# A minibinder against the phosphatase RsbX

The target was the phosphoserine phosphatase RsbX of Bacillus subtilis: MIQVEENEHIQTLVYQLNKEGKSICGDSFFMKADDKELICAVADGLGSGSLANESSAAIKDLVENYASEDVESIIERCNQAMKNKRGATASILKINFEQRQFTYCSVGNVRFILHSPSGESFYPLPISGYLSGKPQKYKTHTATYEKGSKFIIHTDGLNVPDIRSHLKKGQSVEEISNSLKMYTTSRKDDLTYILGQLS

The starting design was an 84-residue minibinder: MTVRSPGTTLSAEARGGEVLLILVVRDPAGRESRARIISPEDDPIALAAVRRLARRYRALLSPAARRVFRQLIRRMERAIRRAQ

Folding the sequences together gives this model.
């Protein structure tokens, strides 16, 4: 599945595949952009099939319903909703286009990489564990981005040896996505990524 | 094939077994939505997205835009059957 959305500030591509033999993806995502901001999230539900989807879909719905809150507030709501569920790993990104600023918060192995035209990369280390409904501490990252920066948020179903080189070389989200195709063929796990290219 | 009406633009192309859908719609409040599907024509997830867009924006789509969506959906359905 491929979805591409764009406005004057951002071009995005979402790519998602189910684990081999599954009709229901254990990953979920949310993405919304308007003329002022982007919010997006990727959630990887623990396990597979409908139980994994129950956890990740709850996160998608909360991000959508509480999109006006800061990333830390949203992820704490997501954590509370994981009580009596399998749990999930998740990443939440908000971007303010006027300020060229992003905020990012995550728990677990849903990774975020942003590559700048200057050659710098933002690539935060993951916080161990998962959203389980138990008390959790968060690390919120706030930074500015350069015009022309490119990013990816992805689940651990995507394993790319040098993912930054793909962001650097691709001139569009579609070209980057195409260069990632060779890493999507195993289908041993659910696979989701969101690519973004910022103006 | 491009269909234009007040507040709506739909472009749909099918080449080499792939489909491209571009949709721009503006609701009565002036809010703009943009959706673009790039997929092999036999991708079931892409077909589900095209069907959802057709349902979601039906009231904003002209009869010509609705025909384009129906033609695309039928093409993708045939491609999926051939792949099975």
């Amino acid at each position: 599945m491929i979805q591409v959305e764009e406005n004057e500030h951002i071009q995005t591509l979402v790519y998602q595949l189910n684990k081999e033999g599954k009709s229901i993806c254990g990953d979920s995502f949310f993405m919304k952009a308007d003329d002022k901001e982007l919010i997006c999230a990727v959630a990887d539900g623990l396990g597979s099939g409908s139980l994994a989807n129950e956890s990740s879909a709850a996160i998608k719905d909360l991000v959508e319903n509480y999109a006006s809150e800061d990333v830390e507030s949203i992820i704490e709501r997501c954590n509370q909703a994981m009580k009596n569920k399998r749990g999930a790993t998740a990443s939440i990104l908000k971007i303010n286009f006027e300020q060229r600023q992003f905020t990012y918060c995550s728990v677990g192995n849903v990774r975020f990489i942003l590559h700048s035209p200057s050659g710098e990369s933002f690539y935060p280390l993951p916080i161990s564990g998962y959203l389980s409904g138990k008390p959790q501490k968060y690390k919120t990252h706030t930074a500015t981005y350069e015009k022309g920066s490119k990013f990816i948020i992805h689940t651990d179903g995507l394993n790319v040896p040098d993912i930054r080189s793909h962001l650097k070389k691709g001139q569009s989200v579609e070209e980057i996505s195409n260069s990632l195709k060779m890493y999507t063929t195993s289908r041993k796990d659910d696979l989701t990524y969101i690519l973004g290219q910022l103006s | 094939m491009t269909v234009r009406s007040p507040g709506t633009t739909l472009s749909a192309e099918a080449r080499g077994g792939e489909v491209l859908l571009i949709l721009v719609v503006r609701d009565p409040a002036g809010r703009e939505s943009r959706a673009r599907i790039i997929s092999p024509e036999d991708d079931p997830i892409a077909l589900a997205a095209v069907r959802r867009l057709a349902r979601r924006y039906r009231a904003l789509l002209s009869p010509a835009a609705r025909r384009v969506f129906r033609q695309l959906i039928r093409r993708m359905e045939r491609a999926i059957r051939r792949a099975q």

The site lay around the target's N-terminal strand, M1 to N7, which mixes nonpolar residues (M1, I2, V4) with polar and acidic ones (Q3, E5, E6). Nearby on the target were Q16, L17, N18, C25 and F29, along with the acidic D35, E64 and E174.

Every structure and every effect on binding described here came from computation rather than experiment. Each variant was made from the best design so far, called the parent, and compared with it. The first parent was the starting design, which could not be placed reliably on the target.

## 1. V19I + S33N + I38V

Predicted affinity was essentially unchanged by V19I + S33N + I38V. The edits added a methylene group in the binder's second strand, and in its third exchanged a hydroxyl for an amide and trimmed a branched side chain. Neither design had a dependable binding position, and the parent was kept.

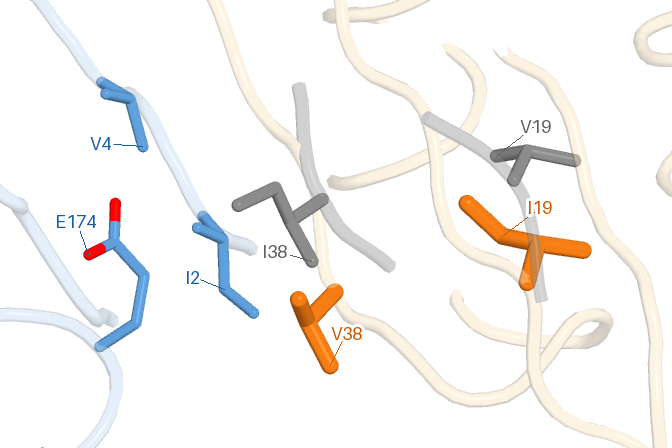
Binder edits I38V + V19I near target I2, V4 and E174, with old side chains in gray, new ones in orange and target residues in blue. Throughout, dashed lines are the polar contacts of just the one model drawn; the text follows the consensus of the predictions, so the two can differ.

## 2. I37T + D43I

With I37T + D43I, predicted affinity decreased. The binder's third strand gained a polar side chain, while the following loop traded a charge for a hydrocarbon. No settled complex emerged to explain the loss, and both edits were dropped.

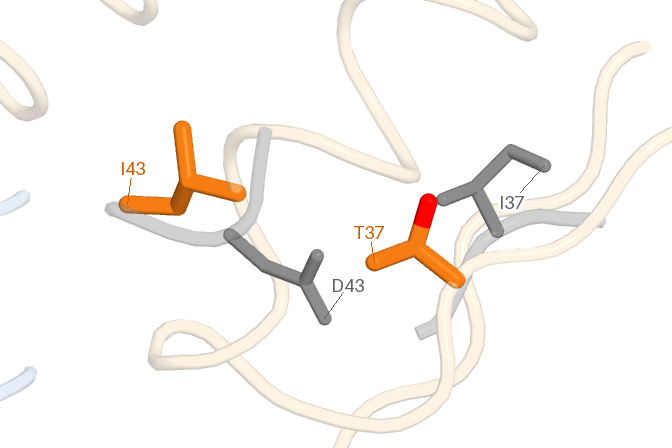
Binder edits D43I + I37T, with the old binder laid onto the new pose and no target residue near enough to draw.

## 3. T9I + A35N

The pair T9I + A35N, in the binder's first and third strands, decreased predicted affinity and was discarded. Asparagine is generally a poor strand former, which may have mattered, but the binding position remained too uncertain to tell.

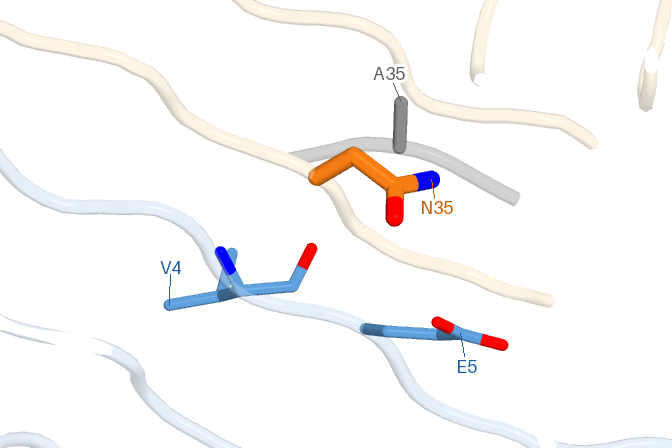
Binder edit A35N beside target V4 and E5.

## 4. A35N + I38T + L60Q

Predicted affinity decreased with A35N + I38T + L60Q. All three edits made nonpolar binder positions polar, two in the third strand and one in the first helix. There were still no trustworthy contacts to interpret, and the parent stood.

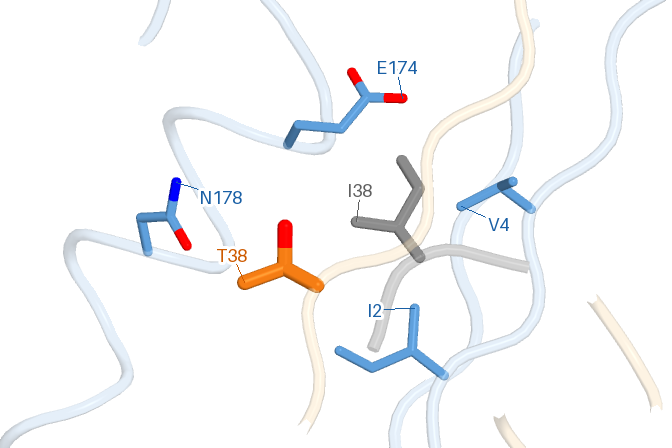
Binder edit I38T with target I2, V4, E174 and N178.

## 5. I45L + R56N

Combining I45L + R56N decreased predicted affinity. Both edits lay in the binder's first helix, where one moved a side-chain branch away from the backbone and the other removed a positive charge. The binder again found no well-defined position, so the starting design remained the parent.

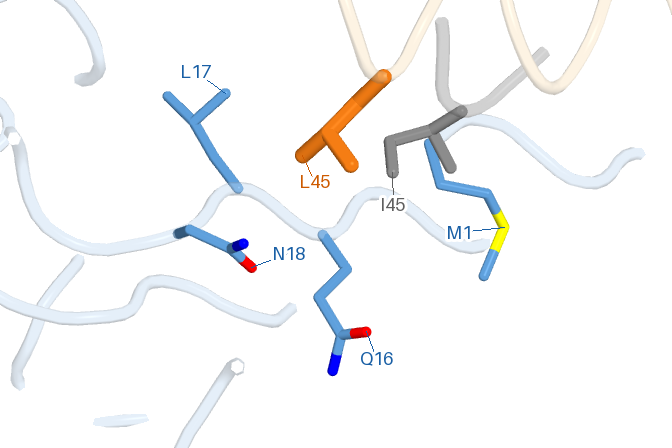
Binder edit I45L with target M1, Q16, L17 and N18.

## 6. R36W + I45K

Predicted affinity increased with R36W + I45K, and this variant became the parent. A defined complex now appeared. In the binder's third strand, W36 lay against target V4 and formed a backbone-to-backbone hydrogen bond with it, while binder I38 paired likewise with target I2. From the first helix, binder K45 rested against target Q16 and C25 and hydrogen-bonded to N18.

The two proteins thus met strand to strand. Backbone pairing does not require tryptophan, but a broad ring covering the target's valine could plausibly steady it. This variant alone could not divide the credit between the edits.

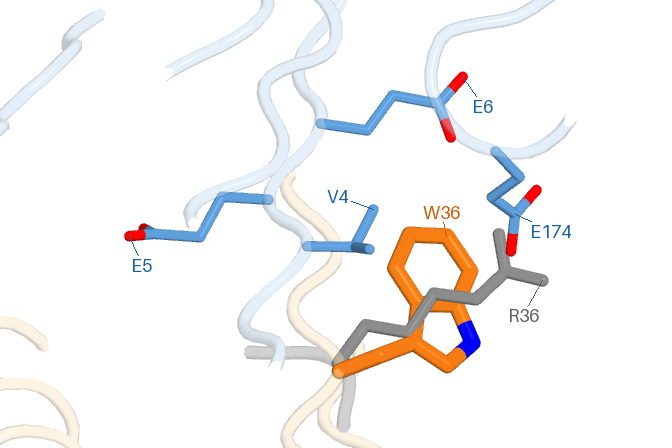
Binder edit R36W with target V4, E5, E6 and E174.

## 7. I38T + K45L + R56N

A large increase in predicted affinity followed I38T + K45L + R56N, and all three edits were carried forward. Binder L45 gave up lysine's hydrogen bond but nestled among target M1, Q16, L17, N18 and C25, a wider patch with methionine, leucine and cysteine to suit a nonpolar partner. Binder N56 exchanged arginine's salt bridge to target E5 for a hydrogen bond to the backbone of target M31, staying against K32. Binder T38 only grazed target I2, without the earlier backbone bond.

Elsewhere, target M1 met binder A49 in place of S39 and A46, and binder R34 reached target E6. Binder D27 came close to the like-charged target D35.

The leucine's fit is an attractive explanation, although it was not isolated. L45 and N56 had also been present in variant 5, which suggests that their value depended on other residues, perhaps W36.

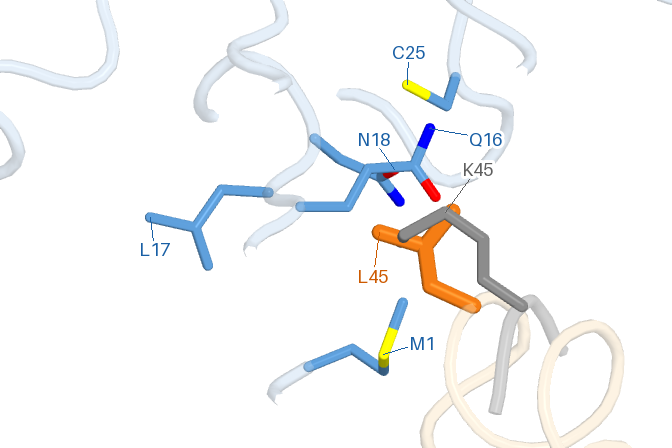
Binder edit K45L among target M1, Q16, L17, N18 and C25.

## 8. A35N + P40A

The third-strand edits A35N + P40A decreased predicted affinity and were not kept. Binder A35 had fitted against target E5, whereas asparagine only brushed Q3, V4 and E5. Binder position 40 made no lasting contact in either form.

Binder L45 lost target M1 and binder R34 lost target E6, although binder T38, S39 and D43 gained contacts at the target's N-terminus. Every variant containing A35N had fared worse, hinting that asparagine suited this strand position poorly.

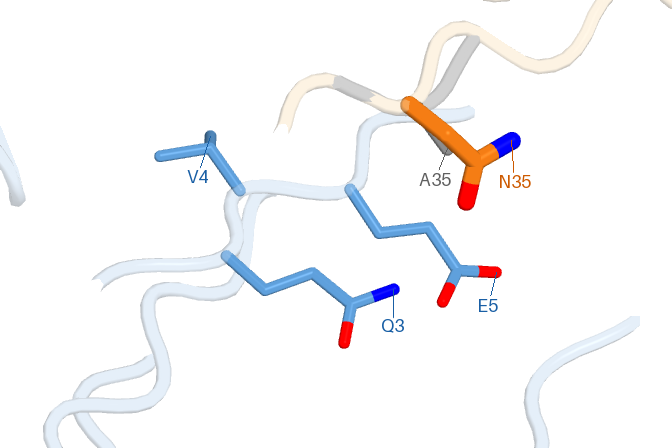
Binder edit A35N alongside target Q3, V4 and E5.

## 9. L20R + L45I

Predicted affinity decreased sharply with L20R + L45I, and the parent was retained. The complex lost its defined geometry. Binder L20, in the second strand, had no stable contact with the target, so arginine there might have acted through the binder's own fold. At binder position 45, isoleucine branches closer to the backbone than leucine and may have fitted less well between target M1 and C25.

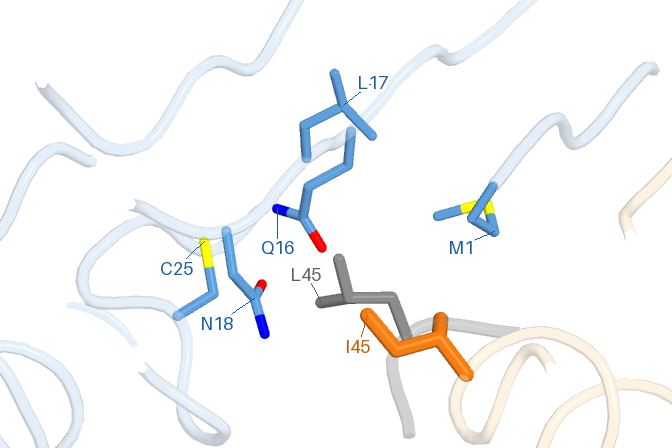
Binder edit L45I among target M1, Q16, L17, N18 and C25.

## 10. P28A + I37V

P28A + I37V brought a decrease in predicted affinity and was set aside. The smaller binder V37 still lay against target Q3, and binder loop position 28 had no persistent contact before or after. The like-charge approach of binder D27 to target D35 even disappeared, so the contacts did not explain the result.

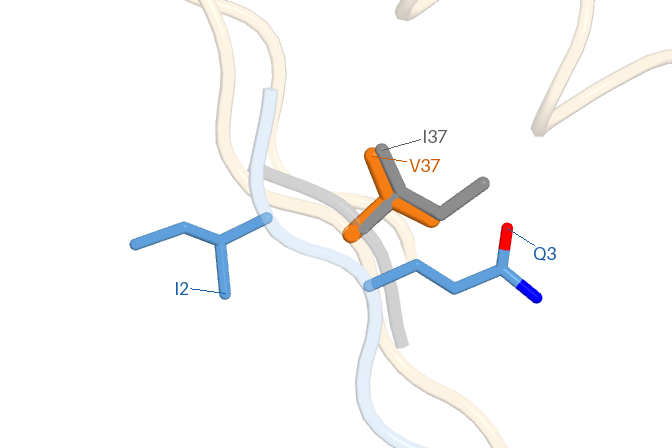
Binder edit I37V next to target I2 and Q3.

## 11. R31S + L45N

Predicted affinity held about level with R31S + L45N, leaving the parent in place. In the third strand, binder R31 had formed a salt bridge with target D35, but serine only skimmed target E8 and D35. Binder N45 kept contact with target M1 and Q16 and hydrogen-bonded to N18, as lysine had.

Binder S39 and A46 gained target M1 and binder R52 gained target F30, while binder L53 lost target E5. Gains may have offset losses, and the patch facing binder position 45 appeared able to accept a polar partner.

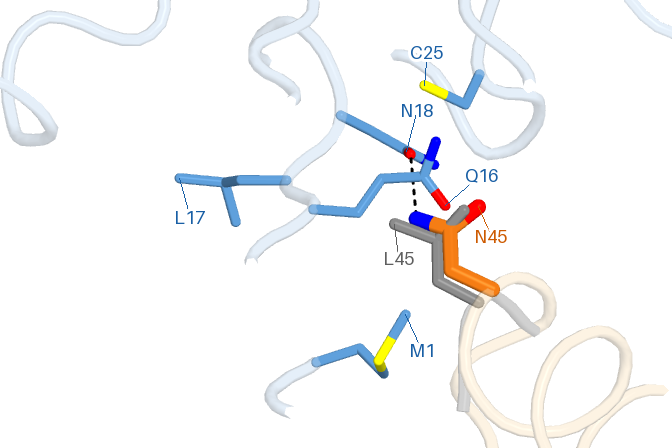
Binder edit L45N among target M1, Q16, L17, N18 and C25.

## 12. N56R + Y57H

A steep decrease in predicted affinity accompanied N56R + Y57H, which was rejected. In the parent's first helix, N56 had hydrogen-bonded to the backbone of target M31, and Y57 to target E5. The variant could not be placed reliably. Because R56 had been compatible with a defined complex in variant 6, suspicion fell partly on histidine, which may have been too short to replace the tyrosine's bond.

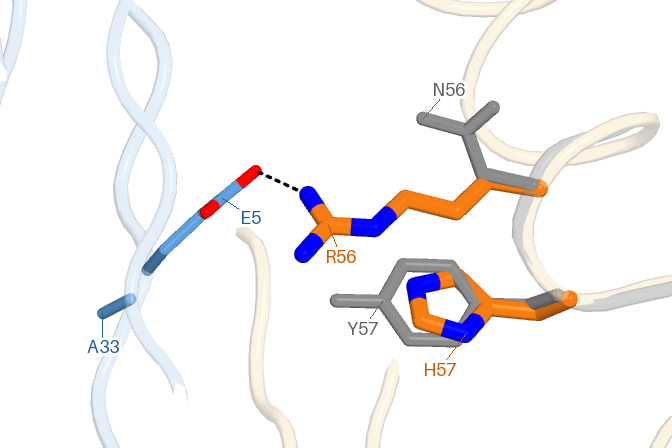
Binder edits N56R + Y57H near target E5 and A33, with the old binder laid onto the new pose.

## 13. R55Y + N56D

R55Y + N56D made no appreciable difference to predicted affinity, and the parent stayed. Binder Y55 retained only a glancing contact with target E64, where arginine had formed a salt bridge. Binder D56 lost asparagine's contacts with target M31 and K32.

In possible compensation, binder W36, T38 and S39 settled against target E174, I2 and M1, respectively. The polar links from these two helix positions therefore seemed replaceable.

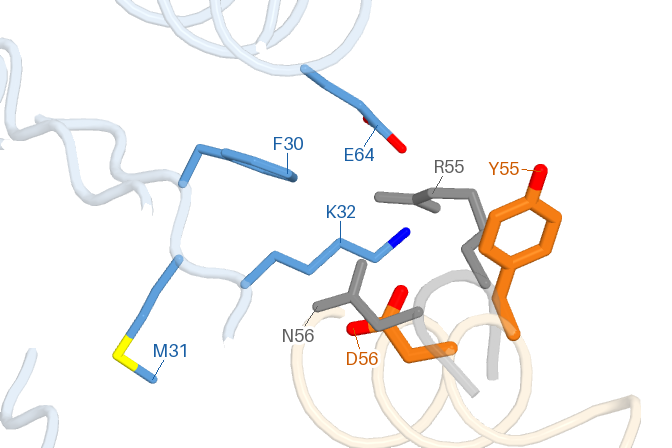
Binder edits N56D + R55Y with target F30, M31, K32 and E64.

## 14. S33N + L45I

With S33N + L45I, predicted affinity decreased greatly, and neither edit was kept. No dependable binding position remained. Binder S33, in the third strand, had made only faint contact with target E6 and N7, whereas binder L45 had been closely surrounded by the target. Together with variant 9, this pointed toward L45I as the likelier cause.

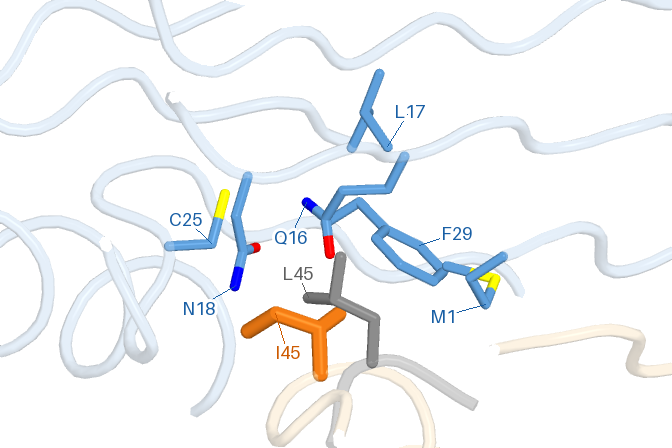
Binder edit L45I with target M1, Q16, L17, N18, C25 and F29.

## 15. W36R + I37V + L53I

Predicted affinity decreased markedly with W36R + I37V + L53I, so the parent was unchanged. All three binder positions had faced the target's N-terminal strand: W36 at V4, I37 at Q3, and L53, from the first helix, at Q3 and E5. Changing them together left the complex undefined, with no way to apportion the loss from this variant alone.

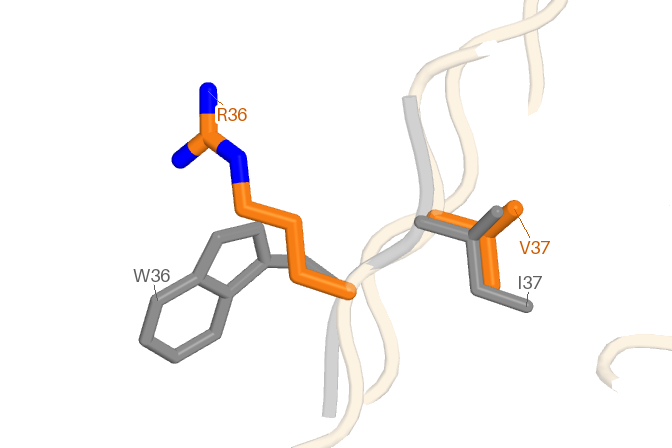
Binder edits W36R + I37V, with the old binder laid onto the new pose and no target residue close enough to show.

## 16. W36R + L45I

The combination W36R + L45I produced a large decrease in predicted affinity and was dropped. It restored the starting residues at the binder positions facing target V4 and the patch around target C25. Like the starting design, it had no clear place on the target, so the binder's T38 and N56 were evidently not enough to provide one.

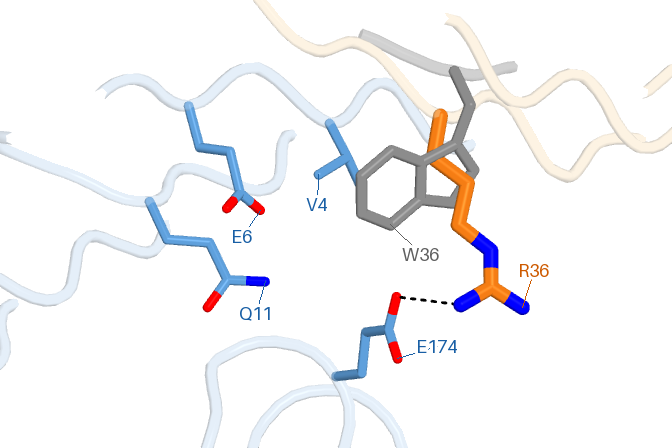
Binder edit W36R with target V4, E6, Q11 and E174.

## 17. L45I + L53I + N56R

For L45I + L53I + N56R, predicted affinity decreased strongly, and the parent stood. These edits in the binder's first helix altered the residues facing the target's C25 patch, its Q3 and E5, and its M31 backbone, respectively. The binding position became uncertain, as in every variant carrying L45I, although that edit was never tried alone.

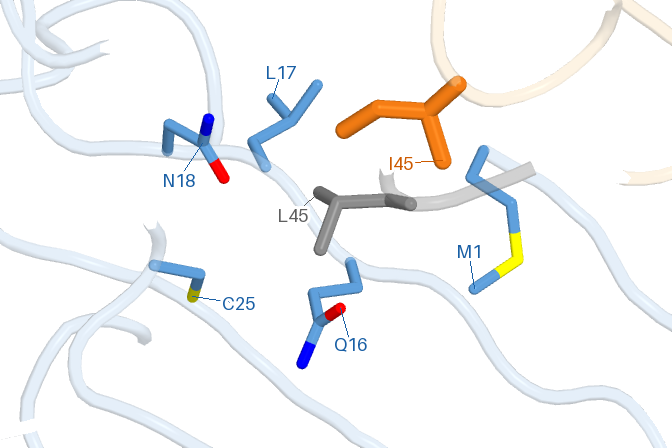
Binder edit L45I beside target M1, Q16, L17, N18 and C25.

## 18. W36R + I37V

W36R + I37V decreased predicted affinity by a wide margin and was discarded. The binder's third strand, previously set against target Q3 and V4, could no longer be positioned with confidence. Since the complex had survived I37V in variant 10, removing the tryptophan was probably the main cause. A flexible, charged arginine would be a poor substitute for a ring resting on valine.

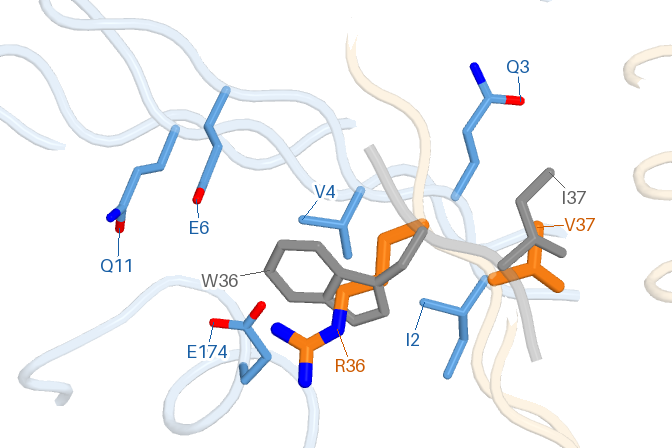
Binder edits W36R + I37V with target I2, Q3, V4, E6, Q11 and E174.

## 19. L53I + A65N

Predicted affinity increased slightly with L53I + A65N, and both edits were adopted. Binder I53 lay against target Q3 and E5, as leucine had, while position 65 in the binder's second helix had no lasting contact either way.

Binder D27 was no longer close to target D35, possibly easing repulsion, but binder R34 and A35 lost their packing against target E6 and E5, respectively. These small shifts did not clearly account for the gain.

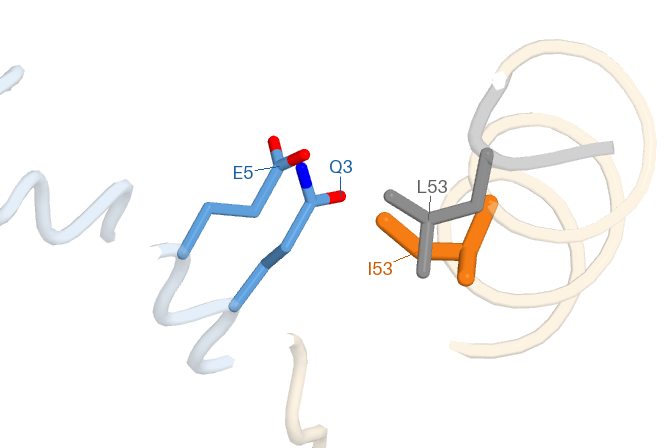
Binder edit L53I against target Q3 and E5.

## The final design

Variant 19 was the best design overall: MTVRSPGTTLSAEARGGEVLLILVVRDPAGRESRAWITSPEDDPLALAAVRRIARNYRALLSPANRRVFRQLIRRMERAIRRAQ

It differed from the start by R36W + I38T + I45L + L53I + R56N + A65N. Its predicted affinity was far higher, although the interface was modelled with only moderate confidence.

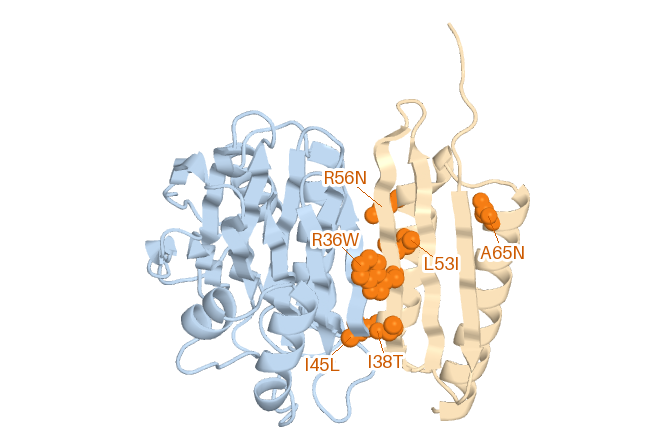
The whole final complex, with the target in pale blue, the binder in pale orange and side chains that differ from the start as orange spheres.

## What RsbX wants from a binder

The predictions favored a binder strand paired with the target's N-terminal strand. In the final model, the backbones of binder R34, W36 and T38 hydrogen-bonded to those of target E6, V4 and I2. The best-supported side chain on this strand was tryptophan at position 36, covering target V4. Weaker evidence favored keeping the binder's small A35 and its nonpolar I37.

They also favored a helix alongside, with leucine at binder position 45 set among target M1, Q16, L17, N18 and C25. Shape appeared to matter more there than hydrophobicity alone, since lysine and asparagine, both hydrogen-bonding to target N18, were accommodated in defined complexes and isoleucine never was. Farther along, the favored helix placed an aliphatic residue at position 53 against target Q3 and E5, which hydrogen-bonded to binder R52 and Y57, respectively. Salt bridges from binder R31 to target D35 and from binder R55 to target E64 were present but seemed dispensable.

The binder residues that the predictions most consistently disfavored were arginine at 36 and isoleucine at 45, followed by asparagine at 35 and valine at 37. The pair N56R + Y57H was also strongly disfavored in its one appearance. All of these preferences were inferred from edits made in combination.